Student: The target is a cyanobacterial 7-cyano-7-deazaguanine synthase: MMMSVRKKAVSLLSAGLDSTMALALAVHQDTLDVVLALTVDYGQRAAGQEICHARAIAAHYEVPHRVVELPWFADLLPEAFKATDGEAEPHWGAADQQSDTFFEAQPVWVPNRNGVLLNVAAAYAEASGAEVVLFGGNAEEAQRFPDNTEAFQQAINHSLSYSTQTHVTVHCPVQQMTKADMIAMAKGLEALGESVPLASVWSCYGDGPKPCGHCPSCVRLKNALTDQAHALAGSMFAGCSA

The starting design is a 66-residue minibinder: NEEFEELEEEIKEALENKDYEELFKVMEDFKEELEEIEDDEEDEEEAEEYKERFLEILREYLNSQQ

Predicted complex (target, then binder):
Amino acid sequence: MMMSVRKKAVSLLSAGLDSTMALALAVHQDTLDVVLALTVDYGQRAAGQEICHARAIAAHYEVPHRVVELPWFADLLPEAFKATDGEAEPHWGAADQQSDTFFEAQPVWVPNRNGVLLNVAAAYAEASGAEVVLFGGNAEEAQRFPDNTEAFQQAINHSLSYSTQTHVTVHCPVQQMTKADMIAMAKGLEALGESVPLASVWSCYGDGPKPCGHCPSCVRLKNALTDQAHALAGSMFAGCSA
Amino acid sequence: NEEFEELEEEIKEALENKDYEELFKVMEDFKEELEEIEDDEEDEEEAEEYKERFLEILREYLNSQQ
């Protein structure tokens, strides 16, 4: 019985597809013991929904869940992502009905977000004796967001070799997957009796009762679900028939 | 079972090549073969053994990516 000691891992869990699937794959790694899932409230509009859905996802895998609040970060957010005090939701292009206008007018870049969030998770990992941070970084997102690249992961791990005494490392189980690949993997796991809580995913930038179906994140998820003929394409989003 | 052994090798190859489109196709075929066993033979233990072998293949692949 020469079993390796499992490394403790902290999941950076935002309830989006990418972070959900990173956790789902990591629980199948018998070299890892996922001991904590963290959701960060940095003042984003979707924070309440992300927390609620991440709690459900973590509970599905029997992983303890914590919320970390970074209220100082809220002032740095682009207007589209800020929590509102009753103002109308941002226009992602739907109000204009023109095909070419709102990508340029609605910046989606959150300043240094993954740099901040990964170091927050690494601090929790170091303090709790965990050696790994799970991150949903992937090549599809890396086409638009350089903080999802493998090069960024390597750079942050190099930095953590200096800034953590335990040499915490970031691990990205979905690095080589598209969203369609992640959905296909989830379907395969379900066929083999391993439930994946895709219905609990929250990728929407908004804070309504259901994912809005029209923000850039919802469009990407809906397209991937449709591509994989997943039943959630017809039921997950606001305005789907009952 | 020769059909499951072939599918297992195809899964290993797709994973090694990071060919997730092929992996999805093979997983669909695997699911279909499992459903045929459950319908025709009433041997839930055999189907469970094939599911566990697939999970072992996935586990070995994921462990190698660390």
């Amino acid at each position: 019985m020469m079993m390796s000691v499992r490394k403790k891992a902290v999941s950076l869990l935002s309830a989006g597809l990418d972070s959900t699937m990173a956790l789902a794959l990591a629980v199948h790694q018998d070299t890892l013991d996922v001991v904590l899932a963290l959701t960060v409230d940095y003042g984003q509009r979707a924070a309440g929904q992300e927390i609620c859905h991440a709690r459900a996802i973590a509970a599905h895998y029997e992983v303890p869940h914590r919320v970390v609040e970074l209220p100082w970060f809220a002032d740095l957010l682009p207007e589209a992502f800020k929590a509102t005090d009753g103002e109308a939701e941002p226009h992602w292009g739907a109000a204009d009905q023109q095909s070419d206008t709102f990508f340029e007018a609605q910046p989606v870049w959150v300043p240094n977000r993954n740099g901040v969030l990964l170091n927050v998770a690494a601090a929790y990992a170091e303090a709790s004796g965990a050696e790994v941070v799970l991150f949903g970084g992937n090549a599809e997102e890396a086409q638009r967001f350089p903080d999802n690249t493998e090069a960024f992961q390597q750079a942050i791990n190099h930095s953590l070799s200096y800034s953590t005494q335990t040499h915490v490392t970031v691990h990205c189980p979905v690095q080589q997957m598209t969203k369609a690949d992640m959905i296909a993997m989830a379907k395969g796991l379900e066929a083999l009796g391993e439930s994946v809580p895709l219905a609990s995913v929250w990728s929407c930038y908004g804070d309504g009762p259901k994912p809005c179906g029209h923000c850039p994140s919802c469009v990407r998820l809906k397209n991937a679900l449709t591509d994989q003929a997943h039943a959630l394409a017809g039921s997950m989003f606001a305005g789907c028939s009952a | 079972n020769e059909e499951f052994e072939e599918l297992e090798e195809e899964i290993k190859e797709a994973l090694e090549n990071k060919d997730y489109e092929e992996l999805f196709k093979v997983m669909e075929d695997f699911k279909e073969e499992l459903e045929e066993i459950e319908d025709d033979e009433e041997d839930e233990e055999e189907a469970e053994e094939y599911k566990e072998r697939f999970l072992e293949i996935l586990r070995e692949y994921l462990n190698s990516q660390q």

How does it sit?

Tutor: All structures and binding outcomes here are computed predictions rather than measurements. The binder's second helix lays Tyr20, Phe24, Met27 and Phe30 along the target from Gln176 to Leu192. Its third helix also covers target Leu192 and reaches the loop from Gln29 to Thr31.

Student: In the first round, does Y20F weaken or strengthen association with the target?

Tutor: It strengthens it, by prediction. Both rings rest against target Met177 and Asp181, though Phe20 gives up the contact with Gln176. Only a hydroxyl is removed, so this spot may prefer a nonpolar ring. The variant becomes the parent, the design that further edits build on.

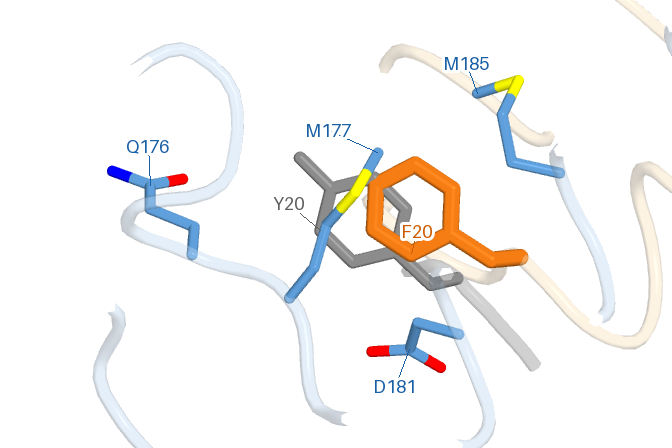
Y20F beside target Gln176, Met177, Asp181 and Met185, with the old side chain gray, the new orange and target residues blue. Here and below, any dashes link polar atoms that lie close in one sampled model; the text goes by what most predictions agree on, which may be fewer bonds.

Student: If L58I with N63D were built, would it beat the parent?

Tutor: Most likely, the predictions say, and both edits stay. Leu58 meets target Met185, whereas Ile58 just grazes Leu192. The parent's Asn63 only brushes the target loop, but Asp63 hydrogen-bonds to Thr31 and the Asp30 backbone. Those bonds plausibly outweigh repulsion from Asp30, though this round cannot separate the edits.

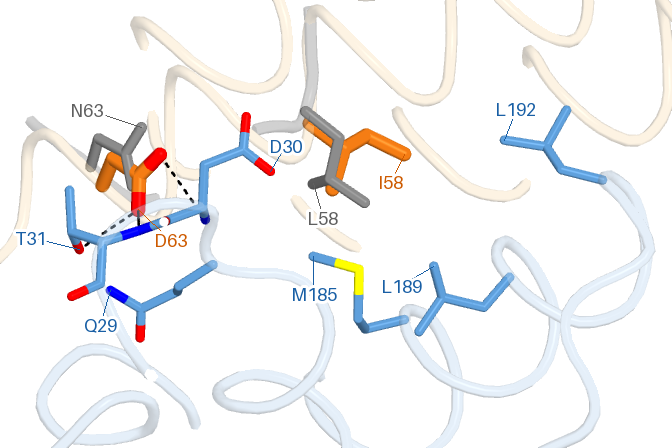
N63D and L58I with target Gln29, Asp30, Thr31, Met185 and Leu192.

Student: Do E21I, E32R and Q66M cost any binding?

Tutor: No, they gain predicted binding and are carried forward. Glu21 lies near the like-charged target Asp227, while Ile21 rests on Ala180. Gln66 skims target His171, while Met66 settles against it and Leu32. Position 32 of the binder makes no lasting contact either way. Less repulsion and more nonpolar contact could both contribute.

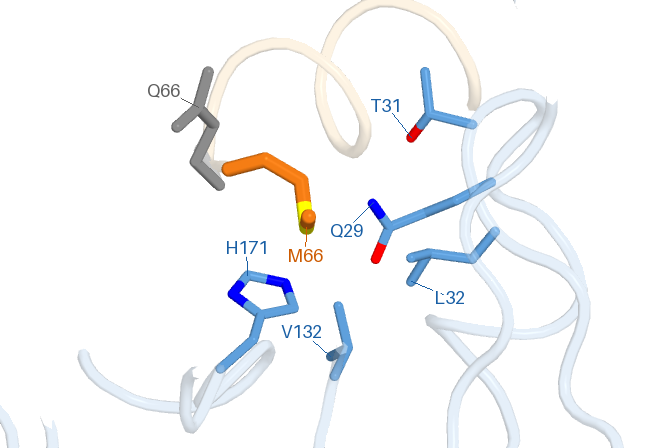
Q66M with target Gln29, Thr31, Leu32, Val132 and His171.

Student: Is F24G an upgrade over the parent?

Tutor: Yes, a predicted upgrade, and it is kept. Phe24 leans on target Ala184 and Lys187; Gly24 hardly reaches Ala184 and Gly188. However, binder Glu28 gains a salt bridge to target Lys187, and binder Lys31 meets Ala191. Perhaps removing the bulky ring lets the helix seat better.

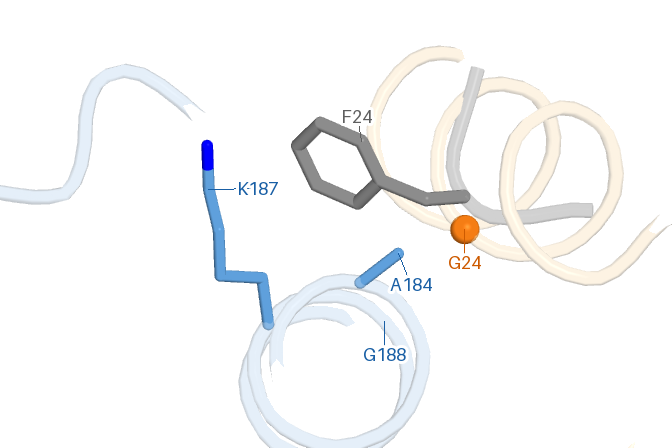
F24G with target Ala184, Lys187 and Gly188.

Student: Do K18R, F20V and Q65K together weaken or strengthen association?

Tutor: They greatly weaken predicted association, so the parent stays. There, Lys18 hydrogen-bonds to target Gln176, Phe20 covers Met177, Asp181 and Met185, and Gln65 grazes the target. The variant cannot be placed reliably, so its contacts are unknown. Valine may be too small to replace the ring, but any of the edits could be responsible.

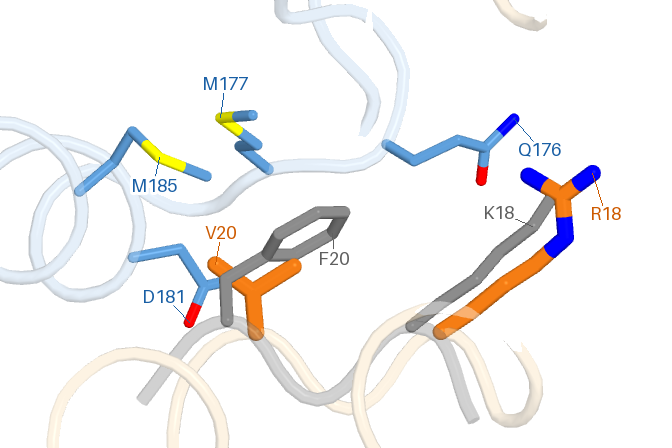
F20V and K18R with target Gln176, Met177, Asp181 and Met185.

Student: Would an I57V variant beat the parent?

Tutor: Probably not; they are modelled as even, and the edit is dropped. Neither side chain steadily touches the target. Binder Phe20 loses contact with target Met185, apparently without penalty.

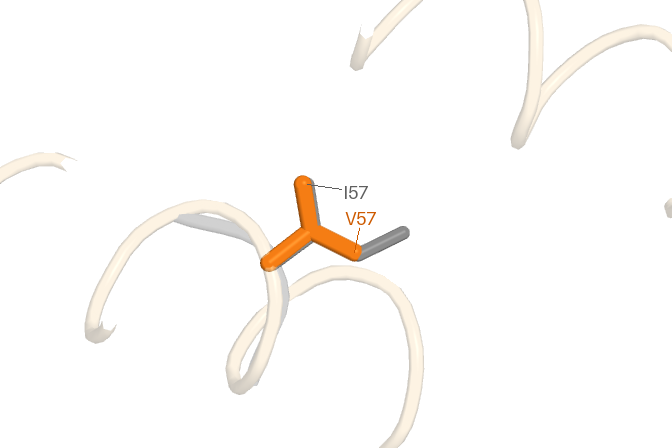
I57V, with no target residue near enough to draw.

Student: Does L55Y cost anything?

Tutor: Yes, predicted binding is lost, so Leu55 stays. Tyrosine keeps leucine's contacts with target Leu192 and Glu194, adds His28 and hydrogen-bonds to Glu194. Binder Glu28 does stop nestling against target Lys187, but the contacts do not clearly explain the decline. Extra contacts need not mean a better fit.

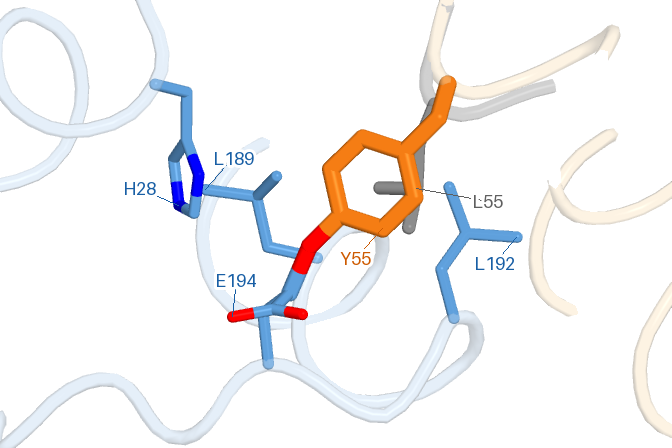
L55Y with target His28, Leu189, Leu192 and Glu194.

Student: Is E36A with E44K an upgrade?

Tutor: No, it is computed as a sideways move and is not kept. Neither position engages the target before or after, which probably explains why their charges matter little.

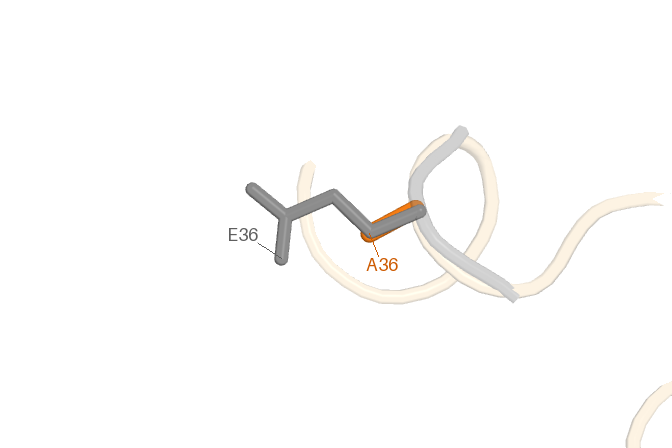
E36A, with no target residue within drawing range.

Student: Do K18Q and E28M weaken or strengthen association?

Tutor: Neither, in the prediction, so the parent stands. Gln18 still touches target Gln176 without lysine's hydrogen bond, and Met28 touches target Lys187 without glutamate's salt bridge. Both polar links appear dispensable.

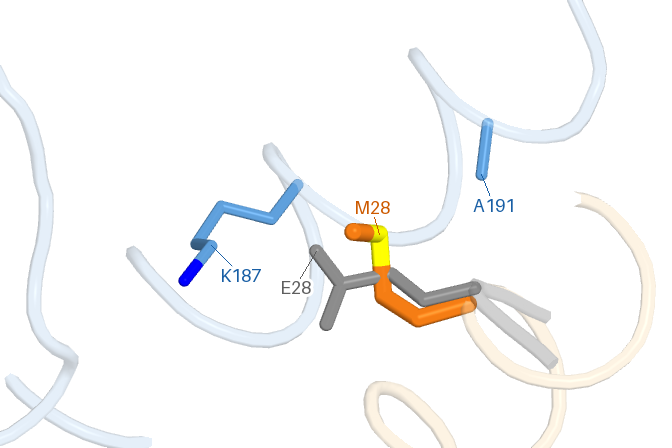
E28M with target Lys187 and Ala191.

Student: If K31F with D63A were built, would it beat the parent?

Tutor: Probably not; it is expected to fall far short and is discarded. Phe31 touches target Ala191 as lysine does, but Ala63 loses aspartate's hydrogen bonds to target Gln29, Asp30 and Thr31. Binder Glu28, Lys51 and Arg59 also lose contacts. The missing loop bonds are a likely cause, although K31F may share the blame.

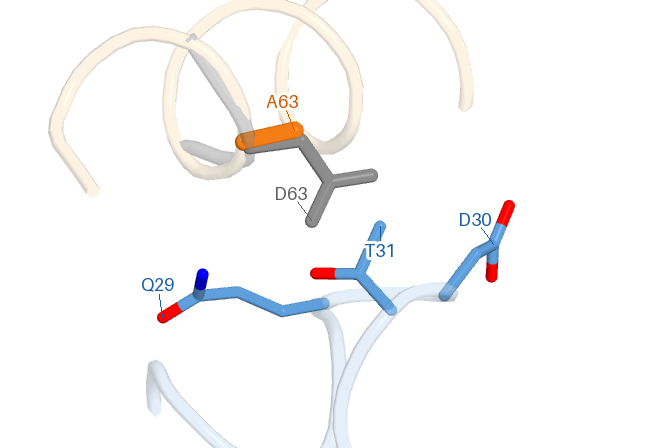
D63A with target Gln29, Asp30 and Thr31.

Student: Does E28I cost any binding?

Tutor: No cost; predicted binding holds, though the parent keeps Glu28. Isoleucine lies against target Lys187 with no salt bridge. As a lone edit, it is cleaner evidence that this charge pair is optional.

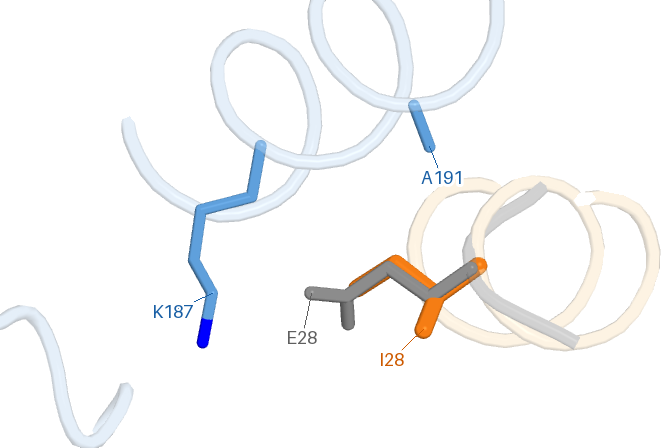
E28I with target Lys187 and Ala191.

Student: Is D63Y an upgrade?

Tutor: No, it is a large predicted downgrade, and Asp63 stays. Tyr63 touches target Thr31 but loses the whole hydrogen-bond network. This round isolates the position, suggesting that the loop favors a compact acceptor whose geometry a long aromatic side chain cannot copy.

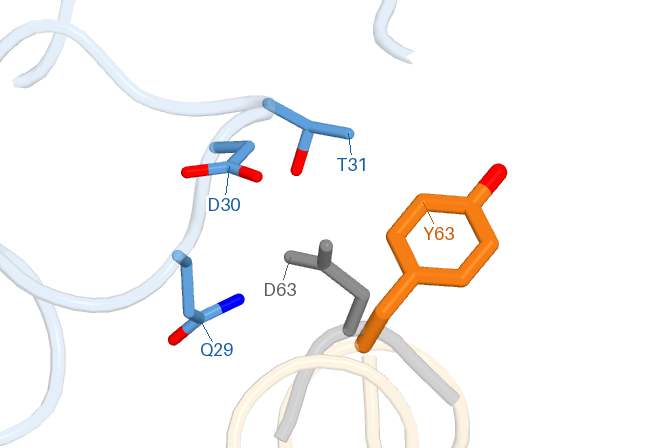
D63Y with target Gln29, Asp30 and Thr31.

Student: Does F20E weaken or strengthen association?

Tutor: It sharply weakens modelled association and is rejected. Phe20 covers target Met177, Asp181 and Met185, whereas Glu20 finds no stable partner. The binder shifts, gaining contacts through Leu55 and Ile58 but losing others through Ile21, Met27 and Glu28. A carboxylate probably suits neither the greasy methionines nor the negative Asp181.

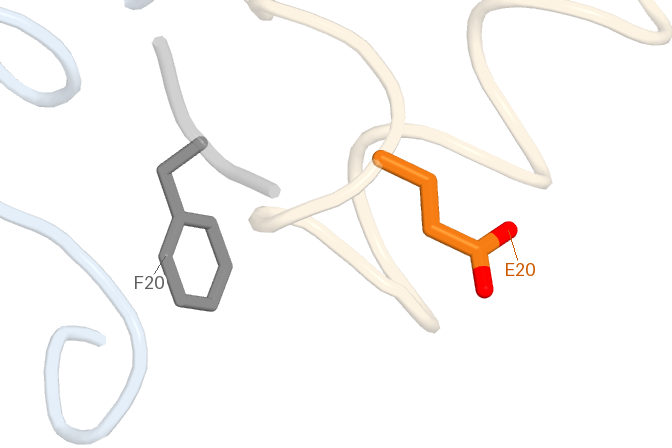
F20E, with the old binder laid onto the new pose and no target residue near enough to draw.

Student: Would an E56N variant beat the parent?

Tutor: Probably not; a tie is predicted, so Glu56 remains. It sits near the like-charged target Asp30, while Asn56 has no persistent contact. That repulsion seems to cost little.

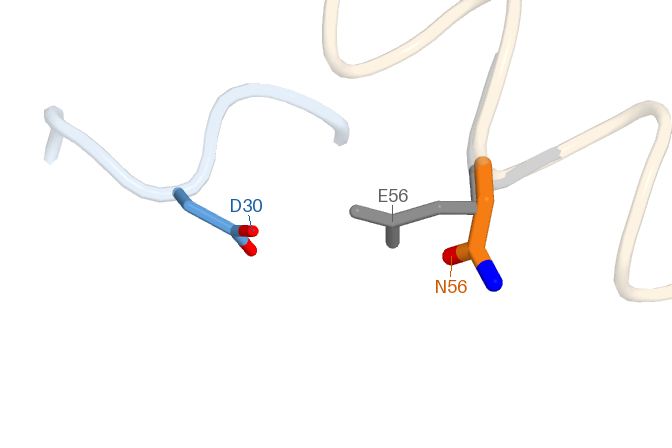
E56N with target Asp30.

Student: Do E28D, E56D and R59I cost anything?

Tutor: No, computed binding holds, and the parent is unchanged. Asp28 loses the salt bridge and scarcely reaches target Lys187, and Asp56 no longer sits close to target Asp30. Ile59 still meets target His28 and Asp30, without arginine's hydrogen bond or salt bridge. Those links may be minor, or losses and gains may cancel.

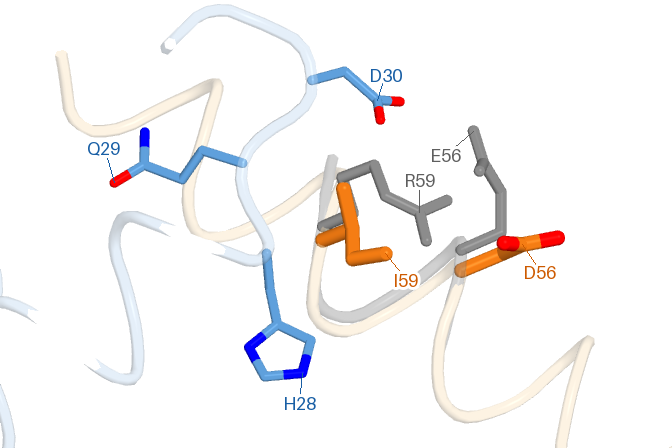
R59I and E56D with target His28, Gln29 and Asp30.

Student: Is I21R with M27F an upgrade?

Tutor: No, it is a sideways move in predicted binding, and neither edit is kept. Arg21 trades contact with target Ala180 for a salt bridge to Asp227. Phe27 covers target Gly188 and Leu192 as methionine does, while binder Glu28 and Lys31 lose contacts. These changes may offset each other.

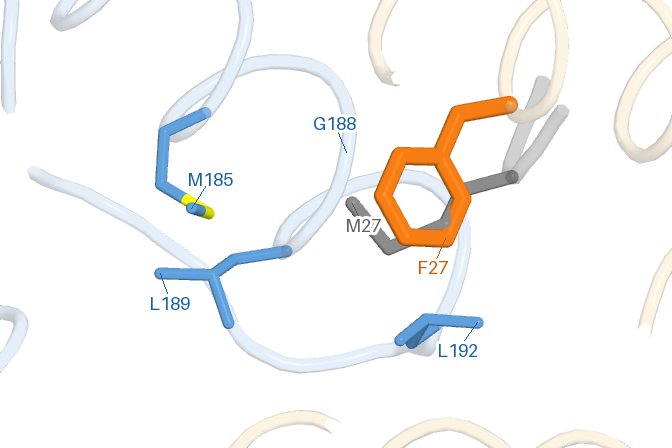
M27F with target Met185, Gly188, Leu189 and Leu192.

Student: Which design is best overall?

Tutor: The one carrying Y20F, E21I, F24G, E32R, L58I, N63D and Q66M. It has a confidently modelled interface and is predicted to bind far better than the start: NEEFEELEEEIKEALENKDFIELGKVMEDFKRELEEIEDDEEDEEEAEEYKERFLEIIREYLDSQM

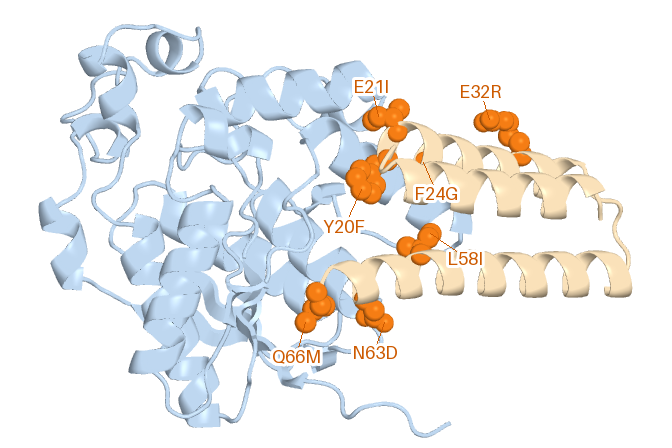
The final complex, with the target pale blue, the binder pale orange and side chains that differ from the start as orange spheres.

Student: What does this target want from a binder?

Tutor: The predictions favor a nonpolar ring at binder position 20, against target Met177 and Met185, and a short hydrogen-bond acceptor, aspartate, at 63, against the target's Gln29 to Thr31 loop. Binder Met27, Phe30, Phe54 and Leu55 form a hydrophobic cluster around target Leu192, and glycine is preferred to phenylalanine at 24. Binder Ile21 and Met66 add nonpolar contacts, though their separate value is unresolved. Charge looks negotiable at binder positions 28 and 56, and perhaps 59. The predictions argue against glutamate at 20, tyrosine at 55 or 63, and edits that give up the hydrogen bonds from 63 to the loop.